User: Which surface of the target does this 66-residue minibinder cover? The target is an HPt domain-containing protein from an unclassified Pseudomonas.

Target sequence: MDSFFRYAQYHDVIFPDGMGDSKRLVAGFKGAECAVSAVKYLARGDRGRLLMFIQQVRSVNRSDVDVLLAAVDARDRIWVAKCAHKILGSAGVFKYESLVKHCGFMESACVNESWVVLVELSKRIKWLICQLDKSLAVLIAEEN

Starting binder: MKKKSKKSSKEKKIEKVKKQYDKIADKQYEVVKEILKDDDPDKIFELFQLNLLLQIIFKKIISLSR

Predicted structure:
Amino acid sequence: MDSFFRYAQYHDVIFPDGMGDSKRLVAGFKGAECAVSAVKYLARGDRGRLLMFIQQVRSVNRSDVDVLLAAVDARDRIWVAKCAHKILGSAGVFKYESLVKHCGFMESACVNESWVVLVELSKRIKWLICQLDKSLAVLIAEEN
Amino acid sequence: MKKKSKKSSKEKKIEKVKKQYDKIADKQYEVVKEILKDDDPDKIFELFQLNLLLQIIFKKIISLSR
Repeated sequence: MDSFFRYAQYHDVIFPDGMGDSKRLVAGFKGAECAVSAVKYLARGDRGRLLMFIQQVRSVNRSDVDVLLAAVDARDRIWVAKCAHKILGSAGVFKYESLVKHCGFMESACVNESWVVLVELSKRIKWLICQLDKSLAVLIAEEN
Repeated sequence: MKKKSKKSSKEKKIEKVKKQYDKIADKQYEVVKEILKDDDPDKIFELFQLNLLLQIIFKKIISLSR
């Protein structure tokens, strides 16, 4: 009951009914836009600081995806949970609420959920990180 | 035939480097908590420095894994 109940709770996030609902859920979150705003705020109007912060965030994001996926591929639940915990902390600093939520789900899921659930959560986390990376790339182009 | 519980030299090296990663990630998480508590922008630079170190350590894990 417990594991089946938790899997059902993740269903709308991982396995949405129809692709339109998944897109609307993402569009309804202030996902990457909040994180872009947080990065701009930290730069306090200094263009050099902003560009350096963007470079660092993009570098961290790429590494975080690589580490998480490597841990999932190795089927190492302890390592996956640690990776999700690390990503959650960084996402909190940049106020990326959707990413914080999914990393929290993944951390909890590592206790008892199947690898089907964990793999799908990792794909969703990767997608969320890629959305932020795309938004930061647009911001770089705007600052030129 | 029973499996031996002894780890190979390669597996021991990988576990040692994974422990280094864990230690730095724990330190990075403490910096995150300080940032969320204080709004100190200079702590964000420490966060980035720790993440760079984590990237280096991760590349070492991958190299040892083949």

Expert: It covers a largely helical face. Binder helix 2 runs from a hydrophobic patch at target Phe53 and Phe94, past Val60 and Ser63, to Val67 and Trp79. Helix 1 lies along target Lys82, Lys86, Ser90 and Val93. Every structure and binding effect here is computed, not measured. Each round mutates the best design so far, the incumbent, and is compared with it.

User: Round 1 makes Q28R in helix 1 and Q55N in helix 2. How do they affect complex formation?

Expert: It is predicted to be strongly favoured, and both mutations carry forward. Arg28 keeps glutamine's contacts with target Lys86 and Ser90 and adds a hydrogen bond to the Lys86 backbone. The shorter Asn55 trades a hydrogen bond to target Ser59 for bonds to Ser63, Asp64 and Lys86. These plausibly outweigh losses elsewhere, including binder Lys18's salt bridge to target Asp76, though neither mutation can claim sole credit.

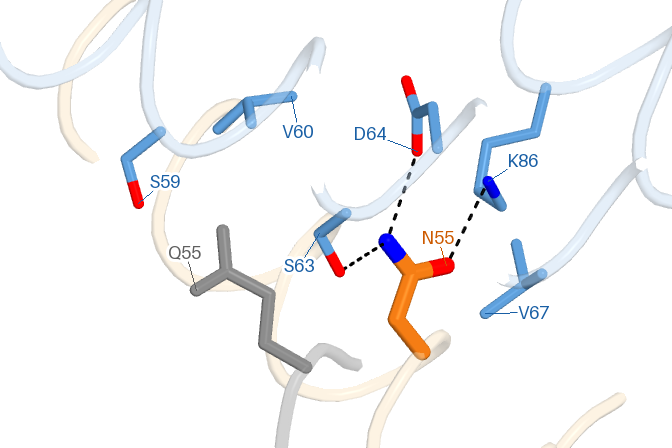
Q55N, with the old side chain gray, the new one orange, and target residues including Ser63, Asp64 and Lys86 blue. These views use one predicted model apiece and draw its polar contacts as dashes; the text counts only contacts that most of the models share.

User: Round 2 tries V32P in helix 1 and D39S in the loop. Do they weaken binding?

Expert: Yes, they are predicted to. Position 32 shifts from target Tyr10 to Gly89 and Val93, but proline lacks a backbone NH and may strain the helix. Ser39 only grazes target Tyr41 and Leu42, where aspartate rested, and loses the backbone hydrogen bond to Arg44.

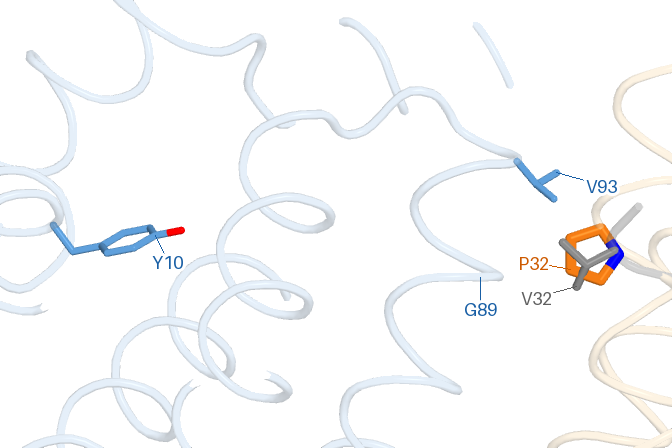
V32P beside target Tyr10, Gly89 and Val93.

User: Do round 3's R28Q, plus Q49L and N55H in helix 2, raise, lower or preserve binding?

Expert: They lower predicted binding sharply. No reliable docked arrangement emerges, so the new contacts are unknown. Binder Gln49 had no stable contact to lose, whereas Arg28 and Asn55 both hydrogen-bonded to the target. Histidine's ring may fit poorly where Asn55 sat.

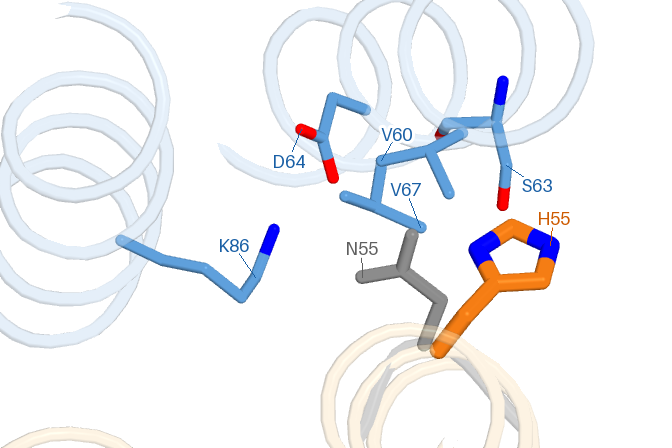
N55H overlaid on the incumbent's pose, near target Ser63, Asp64 and Lys86.

User: Does round 4, with L36F in helix 1 and I44T in helix 2, make a better binder?

Expert: No, a much worse one by prediction, again without a trustworthy pose. Binder Leu36 only brushed target Gly92 and Val93, while Ile44 lay against Leu42 and Phe53. Threonine's hydroxyl may suit that oily patch badly, or the added ring may crowd the interface.

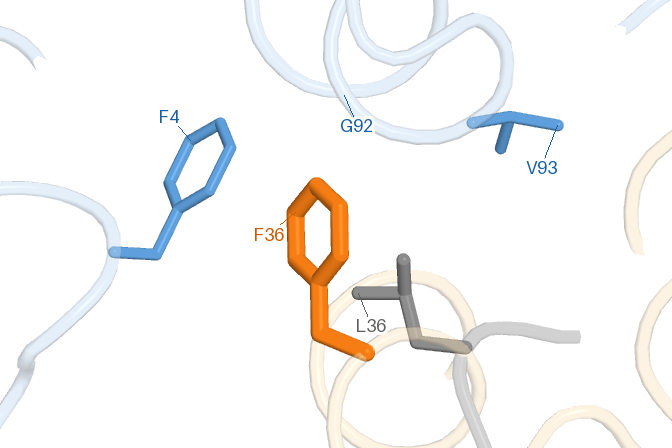
L36F near target Phe4, Gly92 and Val93.

User: What do V32Y and helix 2's K59Y do to complex formation in round 5?

Expert: It is predicted to be disfavoured. Tyr32 leaves target Tyr10 for Gly89 and Val93, while Tyr59 touches Val67 just as lysine did. Bulk at 32 may be awkward, but the contacts don't settle the cause.

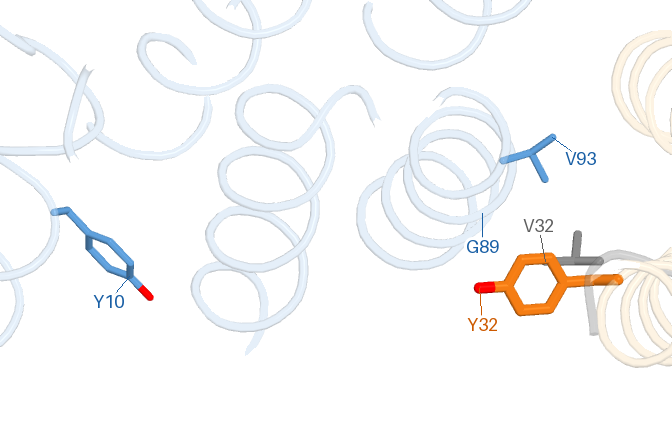
V32Y with target Tyr10, Gly89 and Val93.

User: Round 6 pairs K33N in helix 1 with N51F in helix 2. Is binding weakened?

Expert: Yes, greatly, in the prediction. Binder position 33 has no lasting contact either way. Phe51 still lies against target Val60 and Lys86 but cannot make asparagine's hydrogen bonds to Asp64 and Ser90, and binder Arg28 loses its bonds to Lys86 and Ser90. This spot seems to need a polar partner.

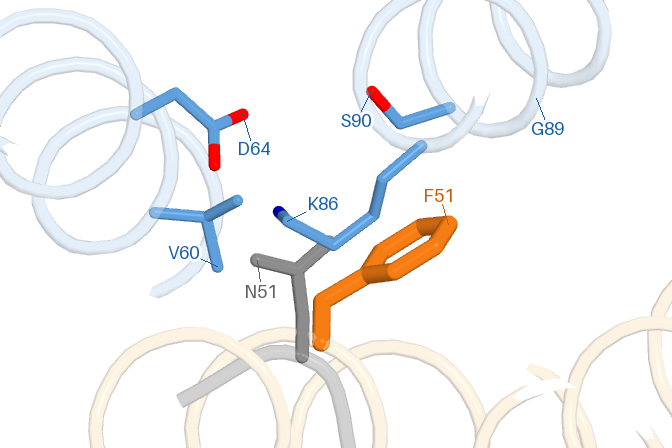
N51F among target Val60, Asp64, Lys86 and Ser90.

User: In round 7, do Y21G in helix 1 and D42E in helix 2 raise, lower or preserve binding?

Expert: They are expected to lower it substantially. Glycine removes the ring that lay on target Trp79 and tends to loosen a helix. Glu42 keeps the negative charge but loses aspartate's salt bridge to target Arg49. Helix 1 also picks up contacts near the target's N-terminus, suggesting a shifted fit.

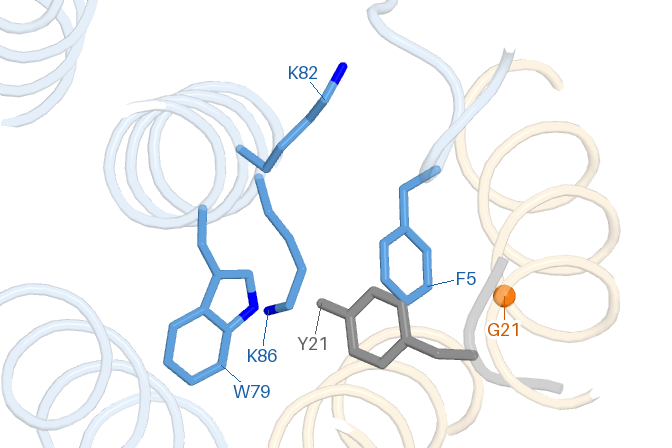
Y21G near target Phe5, Trp79 and Lys82.

User: Round 8 brings N51D and F58V, both in helix 2. Is this a better binder?

Expert: Yes, it is predicted to be, and it becomes the incumbent. Asp51 gives up the hydrogen bond to target Asp64, keeps the one to Ser90 and forms a salt bridge with Lys86. That charge may also offset binder Arg28's closeness to the same lysine. The smaller Val58 retains target Val67 and Trp79, while binder Ile62 takes over Ala70 and Ala71. Either mutation could drive the gain.

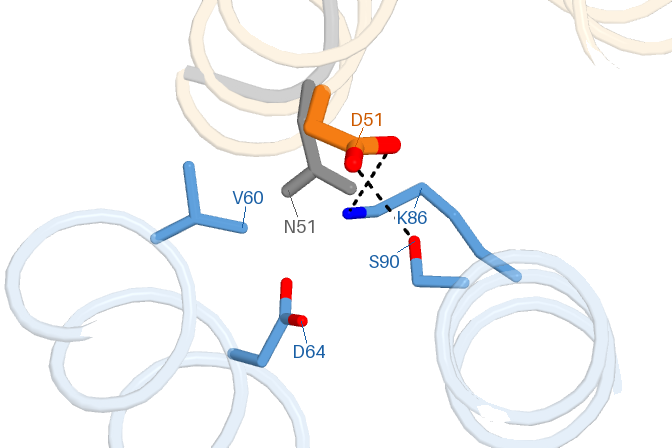
N51D with target Val60, Asp64, Lys86 and Ser90.

User: How does complex formation respond to round 9's F45I and D51Q in helix 2?

Expert: It is predicted to be heavily disfavoured. Phe45 covered target Met52 and Phe53, whereas isoleucine scarcely reaches Phe53. The longer, neutral Gln51 keeps target Val60 but loses the Lys86 salt bridge and Ser90 hydrogen bond. Since asparagine also made that hydrogen bond, length probably matters alongside charge.

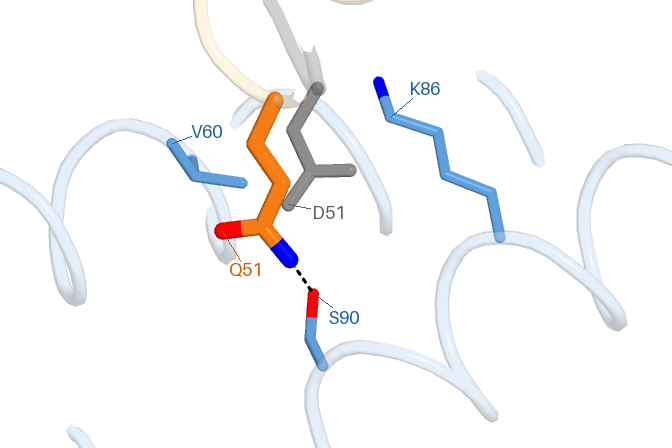
D51Q beside target Val60, Lys86 and Ser90.

User: Do V32F, N55M and V58Y weaken binding in round 10?

Expert: Yes, the predicted drop is large. Met55 still touches target Ser63 and Val67 but forfeits the hydrogen bonds to Ser63, Asp64 and Lys86. Phe32 moves off target Tyr10 toward Gly89 and Gly92, and Tyr58 reaches the same partners as valine. The lost polar bonds are a plausible cause, though the added bulk may contribute.

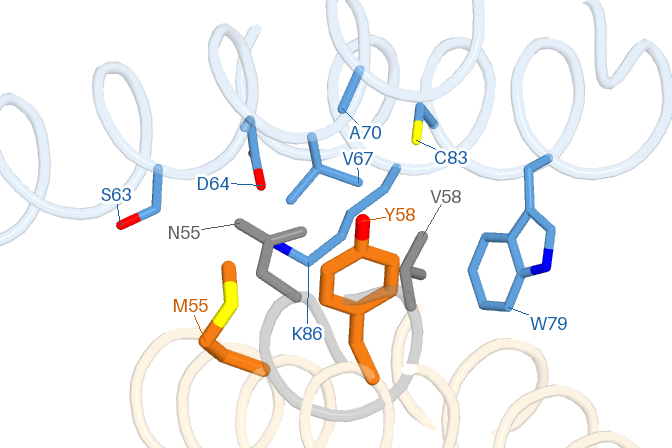
N55M and V58Y near target Ser63, Asp64, Val67, Trp79 and Lys86.

User: Round 11 makes D26E and R28E in helix 1. Is binding raised, lowered or preserved?

Expert: Lowered considerably, by prediction. Binder position 26 stays out of steady contact. Glu28 might seem a natural partner for target Lys86, yet it forms no salt bridge and loses arginine's hydrogen bonds to Tyr10, Ser90 and the Lys86 backbone. Binder Asp51 also loses target Ser90, perhaps because another acid is unwelcome nearby.

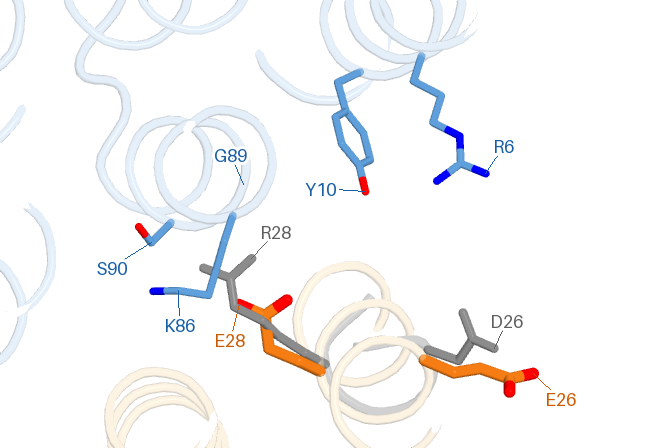
R28E and D26E with target Tyr10, Lys86 and Ser90.

User: Does round 12 improve the binder with I24T in helix 1, R28Q and D39G?

Expert: No, it is predicted to be about the same, so the incumbent stays. Binder position 24 has no settled contact before or after. Gln28 retains only the hydrogen bond to target Tyr10, Gly39 only the backbone bond to Arg44, and binder Asp51 loses its salt bridge. The contacts don't explain this tolerance, but it suggests Arg28 is dispensable here and R28Q alone may not account for round 3.

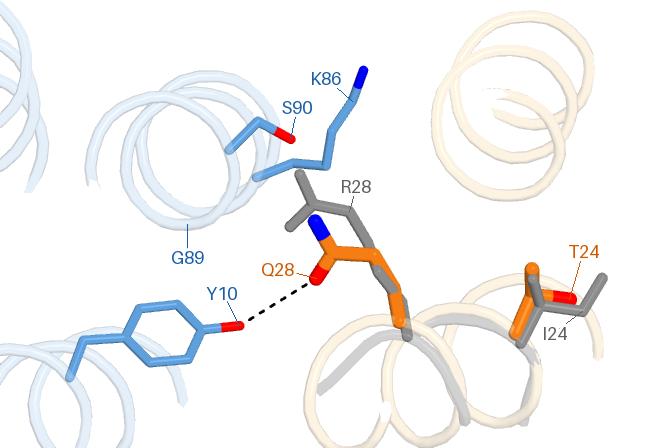
R28Q and I24T near target Tyr10, Lys86 and Ser90.

User: Round 13 combines I35R in helix 1, D39Y, and L54A in helix 2. What happens to complex formation?

Expert: It is predicted to be strongly disfavoured. Arg35 abandons isoleucine's hydrophobic contact with target Val93. Tyr39 keeps target Tyr41 and Leu42 but swaps the Arg44 hydrogen bond for one to Val93's backbone. Ala54 still touches target Lys86, with less surface than leucine. Reduced nonpolar packing is one plausible reading.

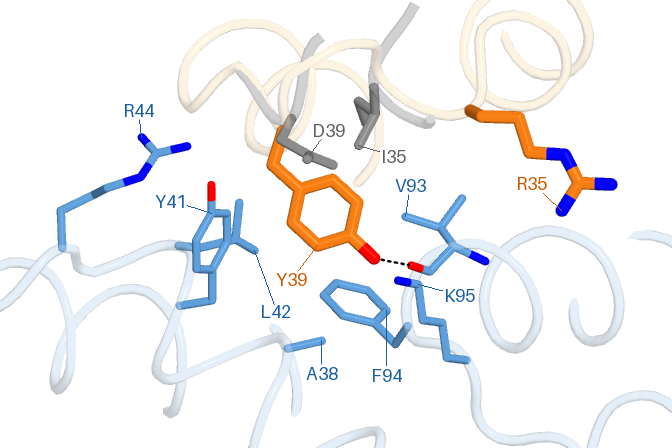
D39Y and I35R near target Tyr41, Leu42, Arg44 and Val93.

User: Round 14 tries K6T, in the N-terminal loop, and V32I. Do they weaken binding?

Expert: No, predicted binding looks unaffected, and neither is kept. Binder position 6 has no regular target partner. Ile32 holds target Val93 and exchanges Tyr10 for Gly89, consistent with a conservative swap between branched hydrophobic residues.

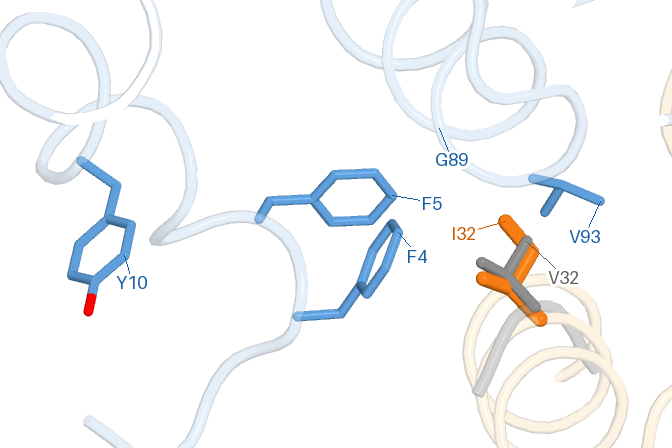
V32I beside target Tyr10, Gly89 and Val93.

User: Do I35H and L54I raise, lower or preserve binding in round 15?

Expert: They lower it in the prediction. His35 keeps target Val93 and adds Leu42, while Ile54 touches Lys86 as leucine did. The contacts leave the decline unexplained, though histidine is more polar than isoleucine, and isoleucine favours helices less than leucine.

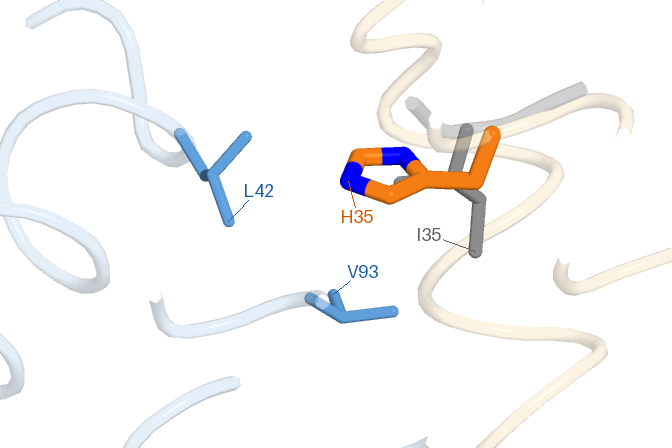
I35H next to target Leu42 and Val93.

User: Do round 16's V32S and L54N make a better binder?

Expert: No, a far worse one, as modelled. Ser32 loses valine's contacts with target Tyr10 and Val93, and binder Ile35 also comes away from Val93. Asn54 remains against target Lys86. Both mutations replace hydrophobic side chains with polar ones, which may weaken packing at the interface or within the binder.

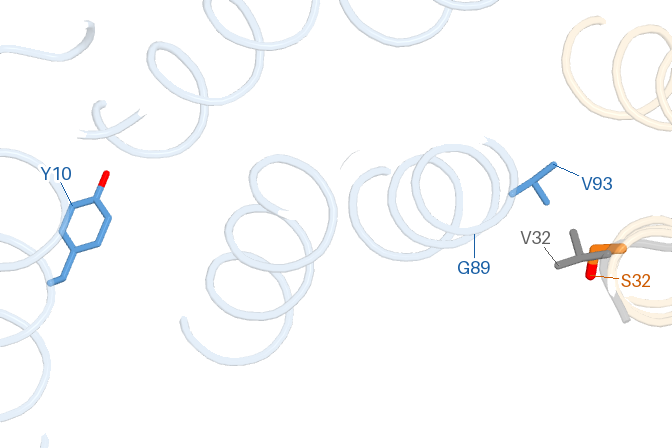
V32S with target Tyr10, Gly89 and Val93.

User: Round 17 makes D38T at the end of helix 1, with I44V and I62L in helix 2. What is the effect on complex formation?

Expert: It is predicted to be favoured, and all three carry forward. Val44 reaches target Phe53 and Phe94 as well as Leu42, the incumbent isoleucine's partner. Thr38 still only skims target Arg44, and Leu62 keeps Ala70 and Ala71. Binder Asp39 gains a hydrogen bond to target Tyr41, while binder Phe45 leaves Phe53. Better seating in the hydrophobic patch may help, but no mutation is isolated.

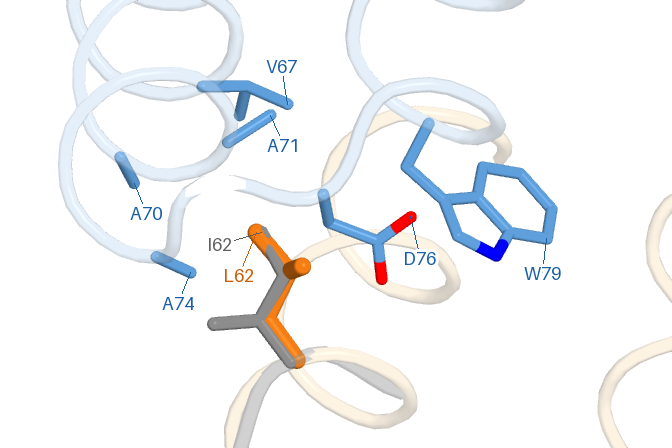
I62L near target Val67, Ala70, Ala71 and Trp79.

User: In round 18, do D22Q and T38Y in helix 1, with L52T in helix 2, weaken binding?

Expert: No, predicted binding is about level, and the incumbent remains. Position 22 stays marginal to target Lys82, Tyr38 gains a backbone hydrogen bond to Arg44, and Thr52 largely withdraws from Val60. Binder Arg28 and Asp51 both lose their bonds to target Ser90, so those appear not to be essential.

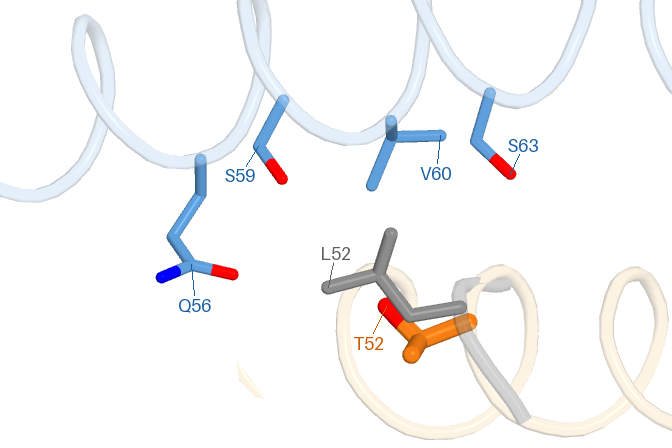
L52T beside target Gln56, Ser59, Val60 and Ser63.

User: Do round 19's F45Y and L52K, in helix 2, raise, lower or preserve binding?

Expert: They are predicted to preserve it, and neither is adopted. Tyr45 rests on target Met52 as phenylalanine did. Lys52 keeps target Val60 and adds a hydrogen bond to Gln56, while binder Phe48 loses Val60. Position 52 seems to accept varied chemistry.

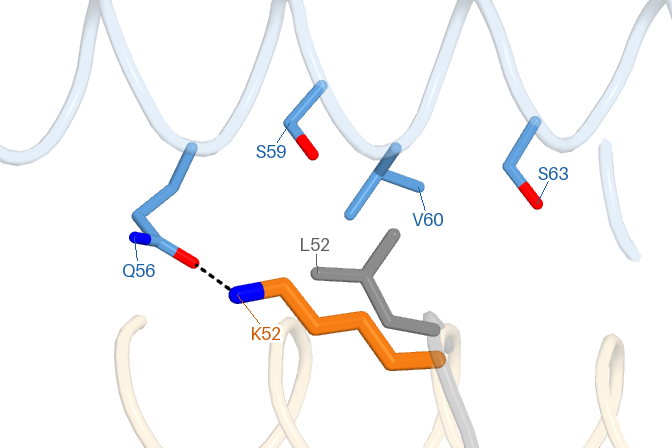
L52K with target Gln56, Ser59, Val60 and Ser63.

User: Which design is best overall?

Expert: The round 17 design, carrying Q28R, D38T, I44V, N51D, Q55N, F58V and I62L. It is predicted to bind far better than the start, with a confidently modelled interface.

Its sequence: MKKKSKKSSKEKKIEKVKKQYDKIADKRYEVVKEILKTDDPDKVFELFQLDLLLNIIVKKILSLSR

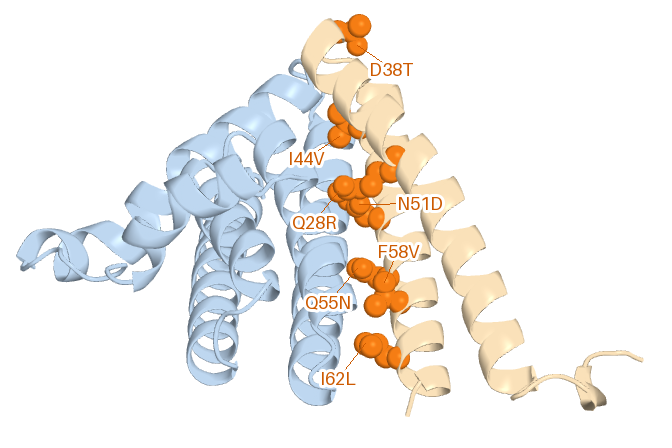
The final complex, with the target pale blue, the binder pale orange and side chains that differ from the start as orange spheres.

User: What does this target want from a binder?

Expert: The predictions favour a polar centre between hydrophobic ends, although mutations came in groups, so each preference is an inference. At the centre they favour short side chains: binder Asp51 facing target Lys86, and Asn55 bonding to Ser63, Asp64 and Lys86. Binder position 28 accepts arginine or glutamine.

At one end, they favour binder Val44 and Phe48 in the target's Phe53 and Phe94 patch, an aromatic at 45 against Met52, and valine or isoleucine at 32 with Ile35 against Val93. At the other, binder Tyr21, Val58 and Ile61 cover target Trp79, and Leu62 covers Ala70 and Ala71. Binder Leu54, against target Lys86, is best retained, while positions 38 and 52 look permissive.

The predictions argue against long or bulky residues at binder positions 51 and 55, an acid at 28, glycine at 21, proline or aromatics at 32, and polar replacements at 32, 35, 44 and 54.